Engineer: The target is the putative regulatory protein ATW55_06850 from Bacillota, possibly one domain of it: MNDRLIDLGYGSYVASSRILAIVNPESAPIKRLIQDAREQMKLIDATFGKKTRAVIMADSGHVILAAIEPEAVTARATQDPDKDVHKAQEAGN

The starting nanobody, numbered sequentially, is: QVQLQESGGGSVQPGGSLTLSCAASGYTFRRALMGWFRQAPGKENEGVAAIAIEIGVTTYADSVKGRFTISRDNAKDTVYLRMNSLKPEDTAIYYCASNDYYGNFNGPYDYWGQGTQVTVSS

All structures and binding outcomes here are computed rather than measured.

Does the binder mutant with Ile55Leu and Thr59Pro weaken or strengthen association with the target?

Analyst: It's predicted to weaken it, with no reliable pose. In CDR2, Ile55 rests against the target's Arg18, Ala58 and His62, while Thr59 hydrogen-bonds to its Gly11 and Ser12. Proline lacks that hydroxyl, though either substitution could be responsible.

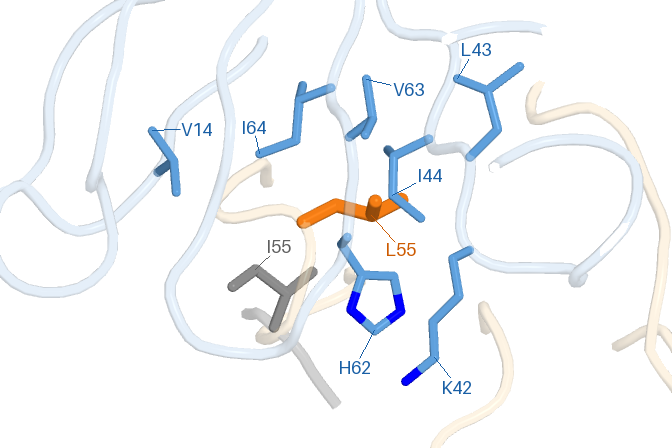
Ile55Leu overlaid on the earlier pose near target Ile44 and His62, with the old side chain gray, the new orange and target residues blue. The close-ups each come from a single predicted structure, whose polar contacts are dashed; the text follows the consensus of the predictions, so the two can differ.

Engineer: I'm tempted to drop Thr58Gly with Thr59Ile. Would I miss a better binder?

Analyst: No, predicted binding falls sharply, leaving no trustworthy pose. The binder's Thr58 pairs its backbone with target Tyr13. Glycine may loosen that strand, while isoleucine removes the neighboring hydroxyl.

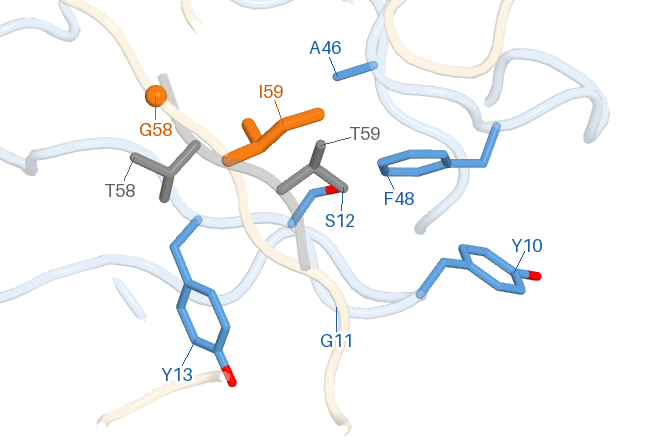
Thr58Gly and Thr59Ile near target Gly11, Ser12 and Tyr13.

Engineer: What happens to binding with Ile55Tyr and Phe105Trp?

Analyst: It likely drops steeply, and the placement becomes uncertain. Phe105, in CDR3, lies against the target's Ile44, Ala46 and Phe48. Both substitutions enlarge contacting side chains, so crowding is plausible.

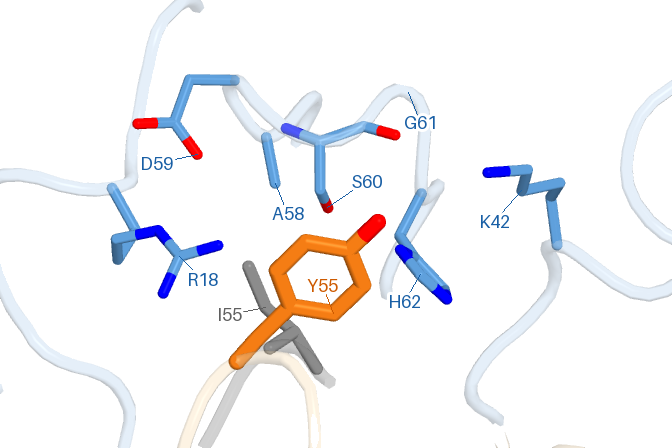
Ile55Tyr overlaid on the earlier pose near target Arg18, Ala58 and His62.

Engineer: Do Tyr102His, Gly103Glu and Phe105Gly together weaken or strengthen association?

Analyst: They greatly weaken it in the prediction, with no settled pose. Tyr102 only grazes target Arg38, but Gly103 bonds to the backbone of target Asp45, whose charge might repel glutamate. Phe105's hydrophobic ring also disappears.

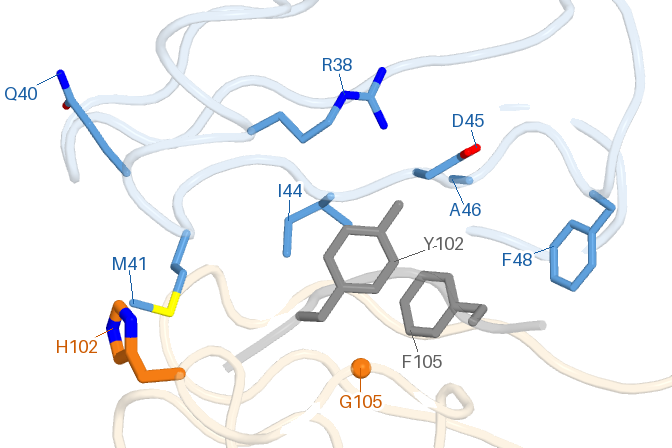
Phe105Gly and Tyr102His overlaid on the earlier pose near target Arg38, Ile44 and Phe48.

Engineer: Would skipping Tyr101Arg with Phe105Gly cost me a better binder?

Analyst: No, modelled binding is far worse, without a dependable pose. Tyr101 leans on the target's Met41, so this mutant removes two aromatic contacts at once.

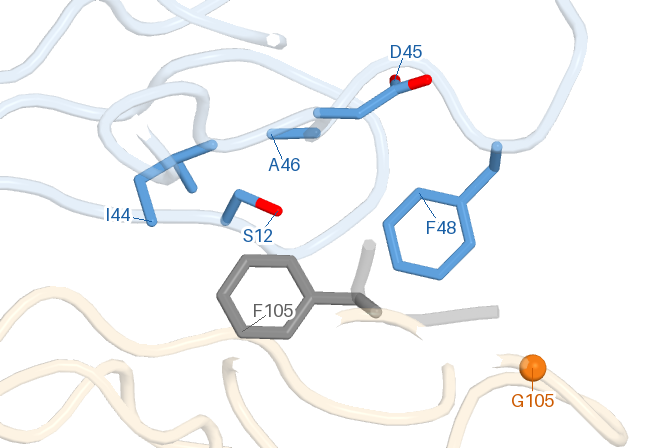
Phe105Gly overlaid on the earlier pose near target Ile44, Ala46 and Phe48.

Engineer: What happens with Gly56Arg and Phe105Tyr?

Analyst: Predicted binding plunges, and no convincing pose emerges. Gly56 only brushes target Tyr13, but arginine could strain the CDR2 turn. Tyrosine might also push a hydroxyl into Phe105's hydrophobic contact.

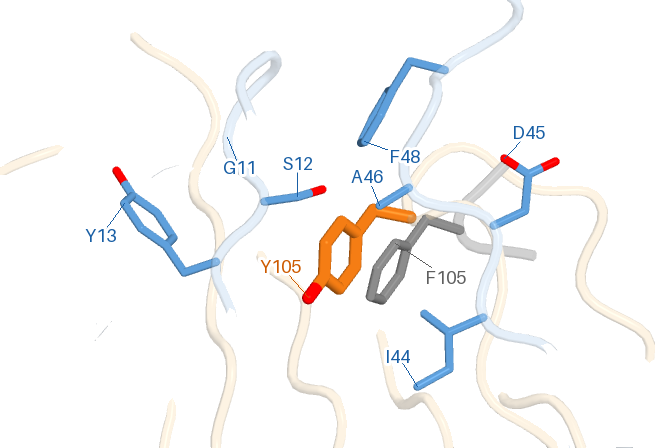
Phe105Tyr near target Ile44, Ala46 and Phe48.

Engineer: Does combining Thr59Ser, Gly103Leu and Phe105Gly weaken or strengthen association?

Analyst: It's expected to weaken it greatly, leaving the pose unresolved. Serine keeps Thr59's hydroxyl but loses its methyl, leucine adds bulk near target Asp45, and Phe105's ring goes. I can't separate those effects.

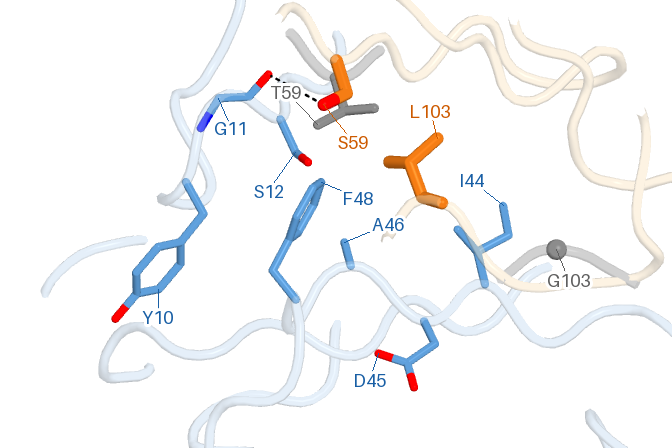
Thr59Ser and Gly103Leu near target Ser12, Asp45 and Phe48.

Engineer: If I drop Gly56Pro, do I miss a better binder?

Analyst: No, predicted binding declines, with no reliable placement. Gly56 has hardly any contact to lose, so I infer that proline restricts a backbone shape CDR2 needs.

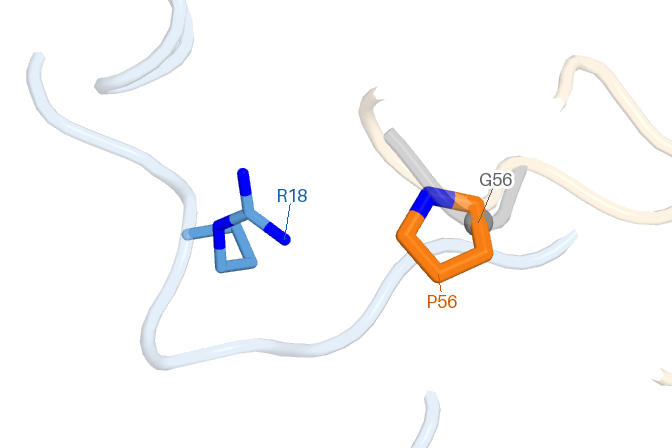
Gly56Pro near target Arg18.

Engineer: What happens with Arg31Asn, Ala52Asn and Thr58Arg?

Analyst: Binding likely goes up, making this the current lead. In CDR1, Arg31 has no steady contact, whereas Asn31 hydrogen-bonds to the target's His62 and Met41 backbone. Asn52 sits against target Ile44, which alanine only grazes. Arg58 keeps the Tyr13 backbone pairing and reaches target Leu5. Ile55 loses its Ala58 contact, and no single substitution can take the credit.

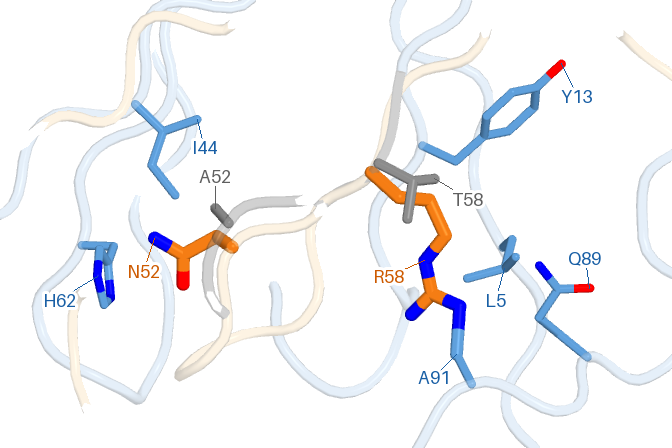
Thr58Arg and Ala52Asn near target Leu5, Tyr13 and Ile44.

Engineer: Does Ile55Tyr alone weaken or strengthen the current lead's association?

Analyst: It weakens it severely in the model, with no credible pose. Isoleucine nestles against the target's Arg18 and His62, where an aromatic ring probably doesn't fit.

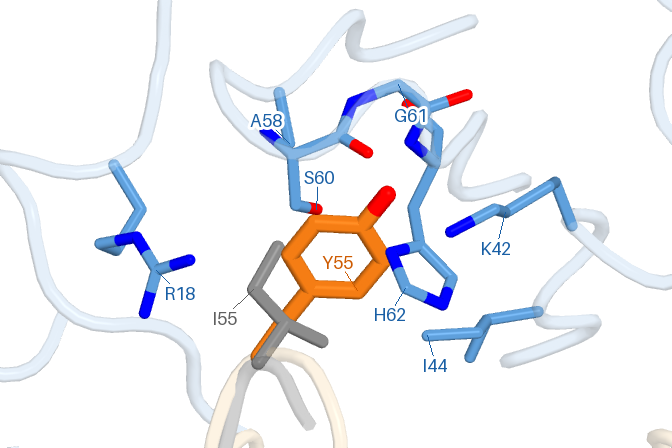
Ile55Tyr overlaid on the earlier pose near target Arg18 and His62.

Engineer: I'm tempted to drop Ala32Gly with Leu33Thr. Would I miss a better binder?

Analyst: Yes, it's predicted to bind better and becomes the current lead. Neither CDR1 position steadily touches the target before or after, so contacts don't explain the gain.

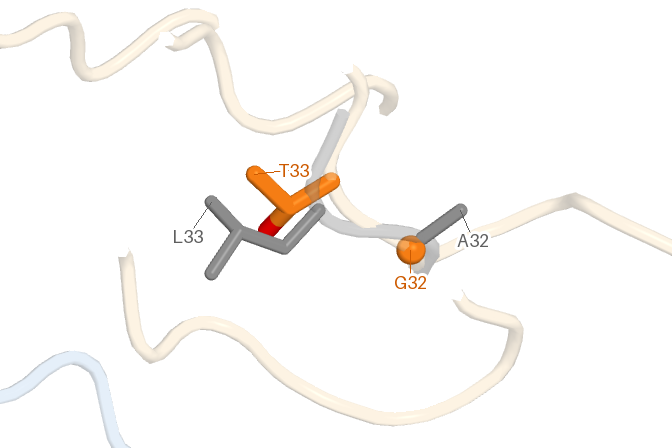
Ala32Gly and Leu33Thr, with no target residue close enough to draw.

Engineer: What happens with Ile55Lys?

Analyst: Binding likely collapses, along with any dependable pose. Here Ile55 touches the target's Arg18, Ala58 and His62. Lysine brings positive charge near Arg18 and, like tyrosine, abandons the compact branched shape this spot seems to prefer.

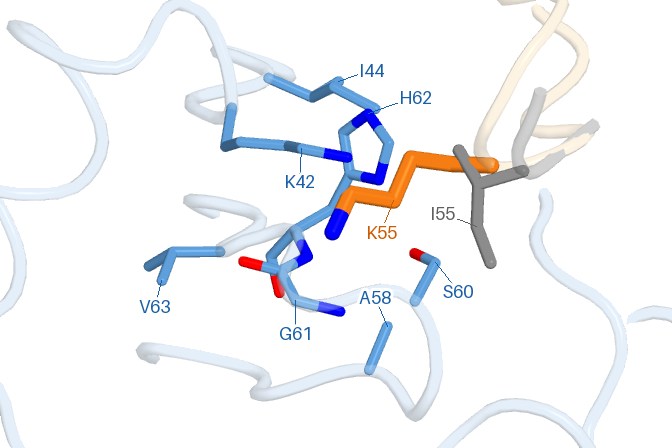
Ile55Lys overlaid on the earlier pose near target Lys42, Ala58 and His62.

Engineer: Do Asn31Lys, Asn52Thr and Arg58Ile weaken or strengthen association?

Analyst: They're predicted to weaken it. Lys31 loses asparagine's hydrogen bonds, and Ile58 keeps the backbone pairing but misses target Leu5. Thr52 still meets target Ile44. Binder Tyr102 gains contact with His62, but Glu54's salt bridge to target Lys42 and Thr59's bond to Ser12 disappear.

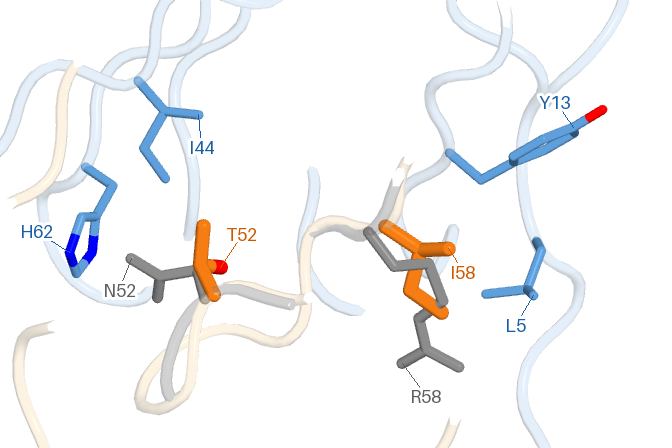
Arg58Ile and Asn52Thr near target Leu5, Tyr13 and Ile44.

Engineer: Would leaving out Asn52Ile with Tyr101Phe mean missing a better binder?

Analyst: No, computed binding is much worse. Both positions keep their target partners, Ile44 and Met41 respectively. However, binder Asn31 loses its hydrogen bonds and Lys65 leaves target Tyr13. Perhaps the removed polar groups help position the loops.

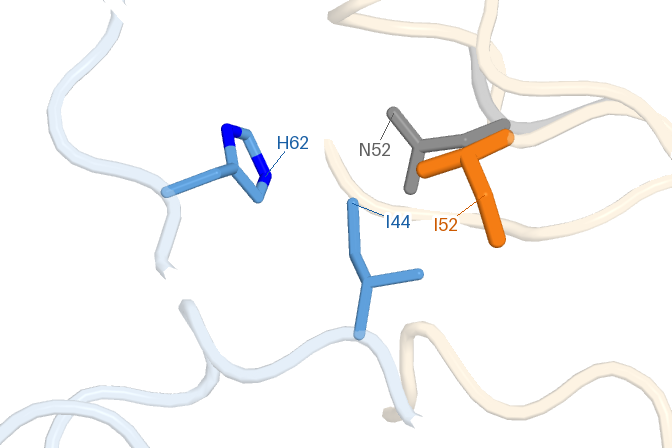
Asn52Ile near target Ile44 and His62.

Engineer: What happens with Gly103Ala?

Analyst: Binding likely rises, and this becomes the current lead. By now Gly103 only skims the target's Leu43, Ile44 and Asp45. Alanine settles against Ile44, suggesting that its methyl fills a small hydrophobic gap.

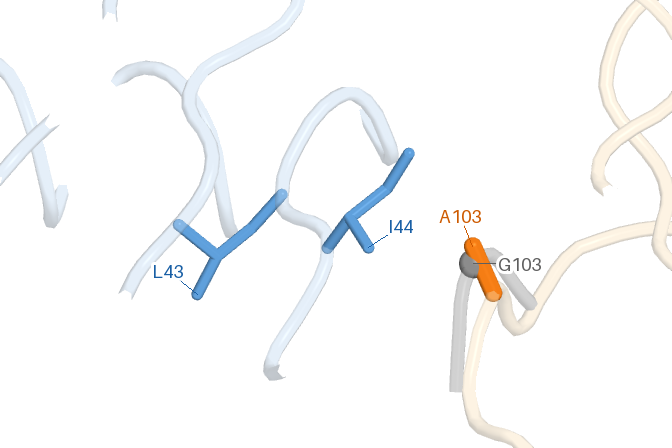
Gly103Ala near target Leu43 and Ile44.

Engineer: Does Asp100Glu with Phe105Val weaken or strengthen association?

Analyst: It's predicted to strengthen it, so both enter the current lead. Position 100 has no steady contact either way. Phe105 now touches only target Phe48, and valine keeps that contact. Binder Tyr102 gains packing on Ile44 and a hydrogen bond to Asp45's backbone, while Glu54 gains a backbone hydrogen bond to Arg18. Asn52 loses its packing on Ile44, and Thr59 on Ser12. The smaller side chain may let CDR3 resettle, but its effect isn't isolated.

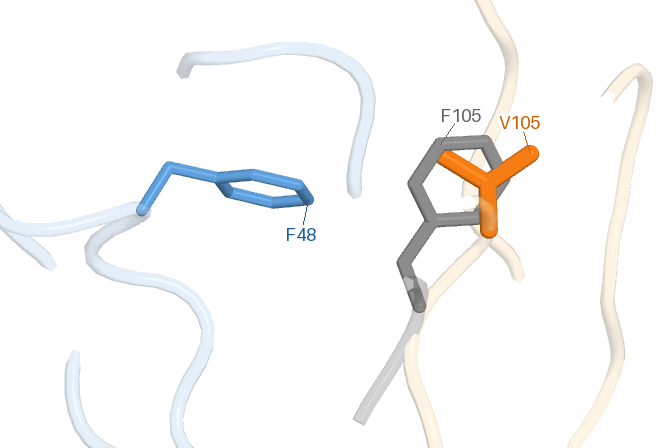
Phe105Val near target Phe48.

Engineer: I'm tempted to drop Val57Thr with Thr59Asn. Would I miss a better binder?

Analyst: No, predicted binding falls heavily, with no reliable pose. Val57 sits on the target's Val14, Ile44 and Ile64, where a hydroxyl is probably unwelcome. Asparagine may also disturb Thr59's bond to Ser12 and contact with Phe48.

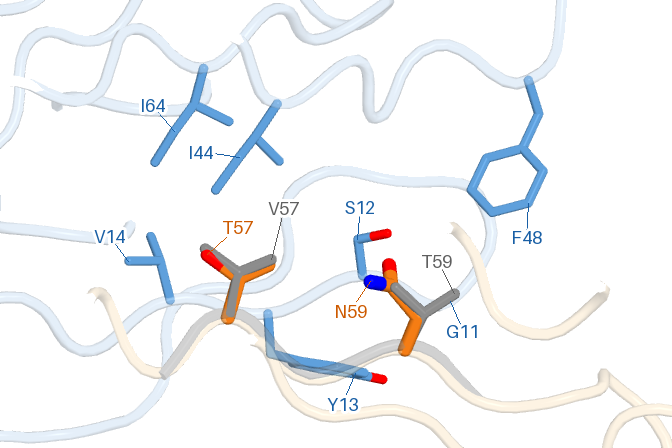
Val57Thr and Thr59Asn overlaid on the earlier pose near target Ser12, Val14 and Ile64.

Engineer: Which design comes out best overall?

Analyst: The one carrying Arg31Asn, Ala32Gly, Leu33Thr, Ala52Asn, Thr58Arg, Asp100Glu, Gly103Ala and Phe105Val. It's predicted to bind far better than the start, with a confidently modelled interface: QVQLQESGGGSVQPGGSLTLSCAASGYTFRNGTMGWFRQAPGKENEGVAAINIEIGVRTYADSVKGRFTISRDNAKDTVYLRMNSLKPEDTAIYYCASNEYYANVNGPYDYWGQGTQVTVSS

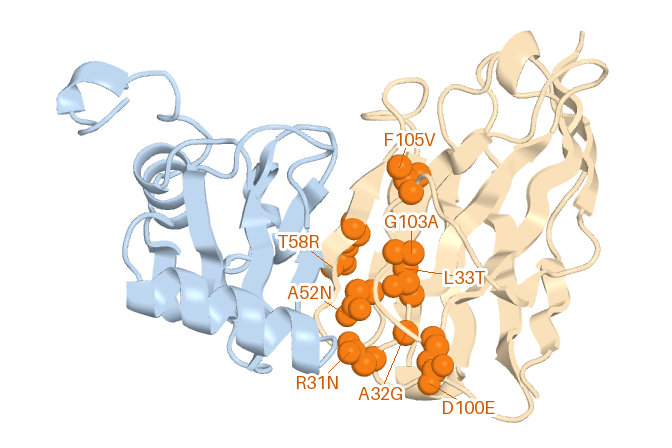
The final complex, with the target pale blue, the binder pale orange and side chains differing from the start as orange spheres.

Engineer: What does this target want from a binder?

Analyst: The predictions favor binder positions 58 and 60 pairing their backbones with target Tyr13 and Gly11, and Thr59 bonding to Ser12. They favor branched hydrophobic side chains nearby: Val57 on the target's Val14, Ile44 and Ile64, and Ile55 on its Arg18, Ala58 and His62.

Around that core, the best design uses Asn31 for hydrogen bonds to Met41 and His62, acidic Glu54 against Lys42, and long Arg58 against Leu5. In CDR3, Tyr101 and Tyr102 cover Met41 and Ile44, small Ala103 is favored, and hydrophobic Val105 suffices against Phe48.

Avoid tyrosine or lysine at binder position 55 and proline at 56. Replacing Thr59, making 57 polar, or putting glycine or larger rings at 105 also looks risky, though those substitutions appear only in combinations.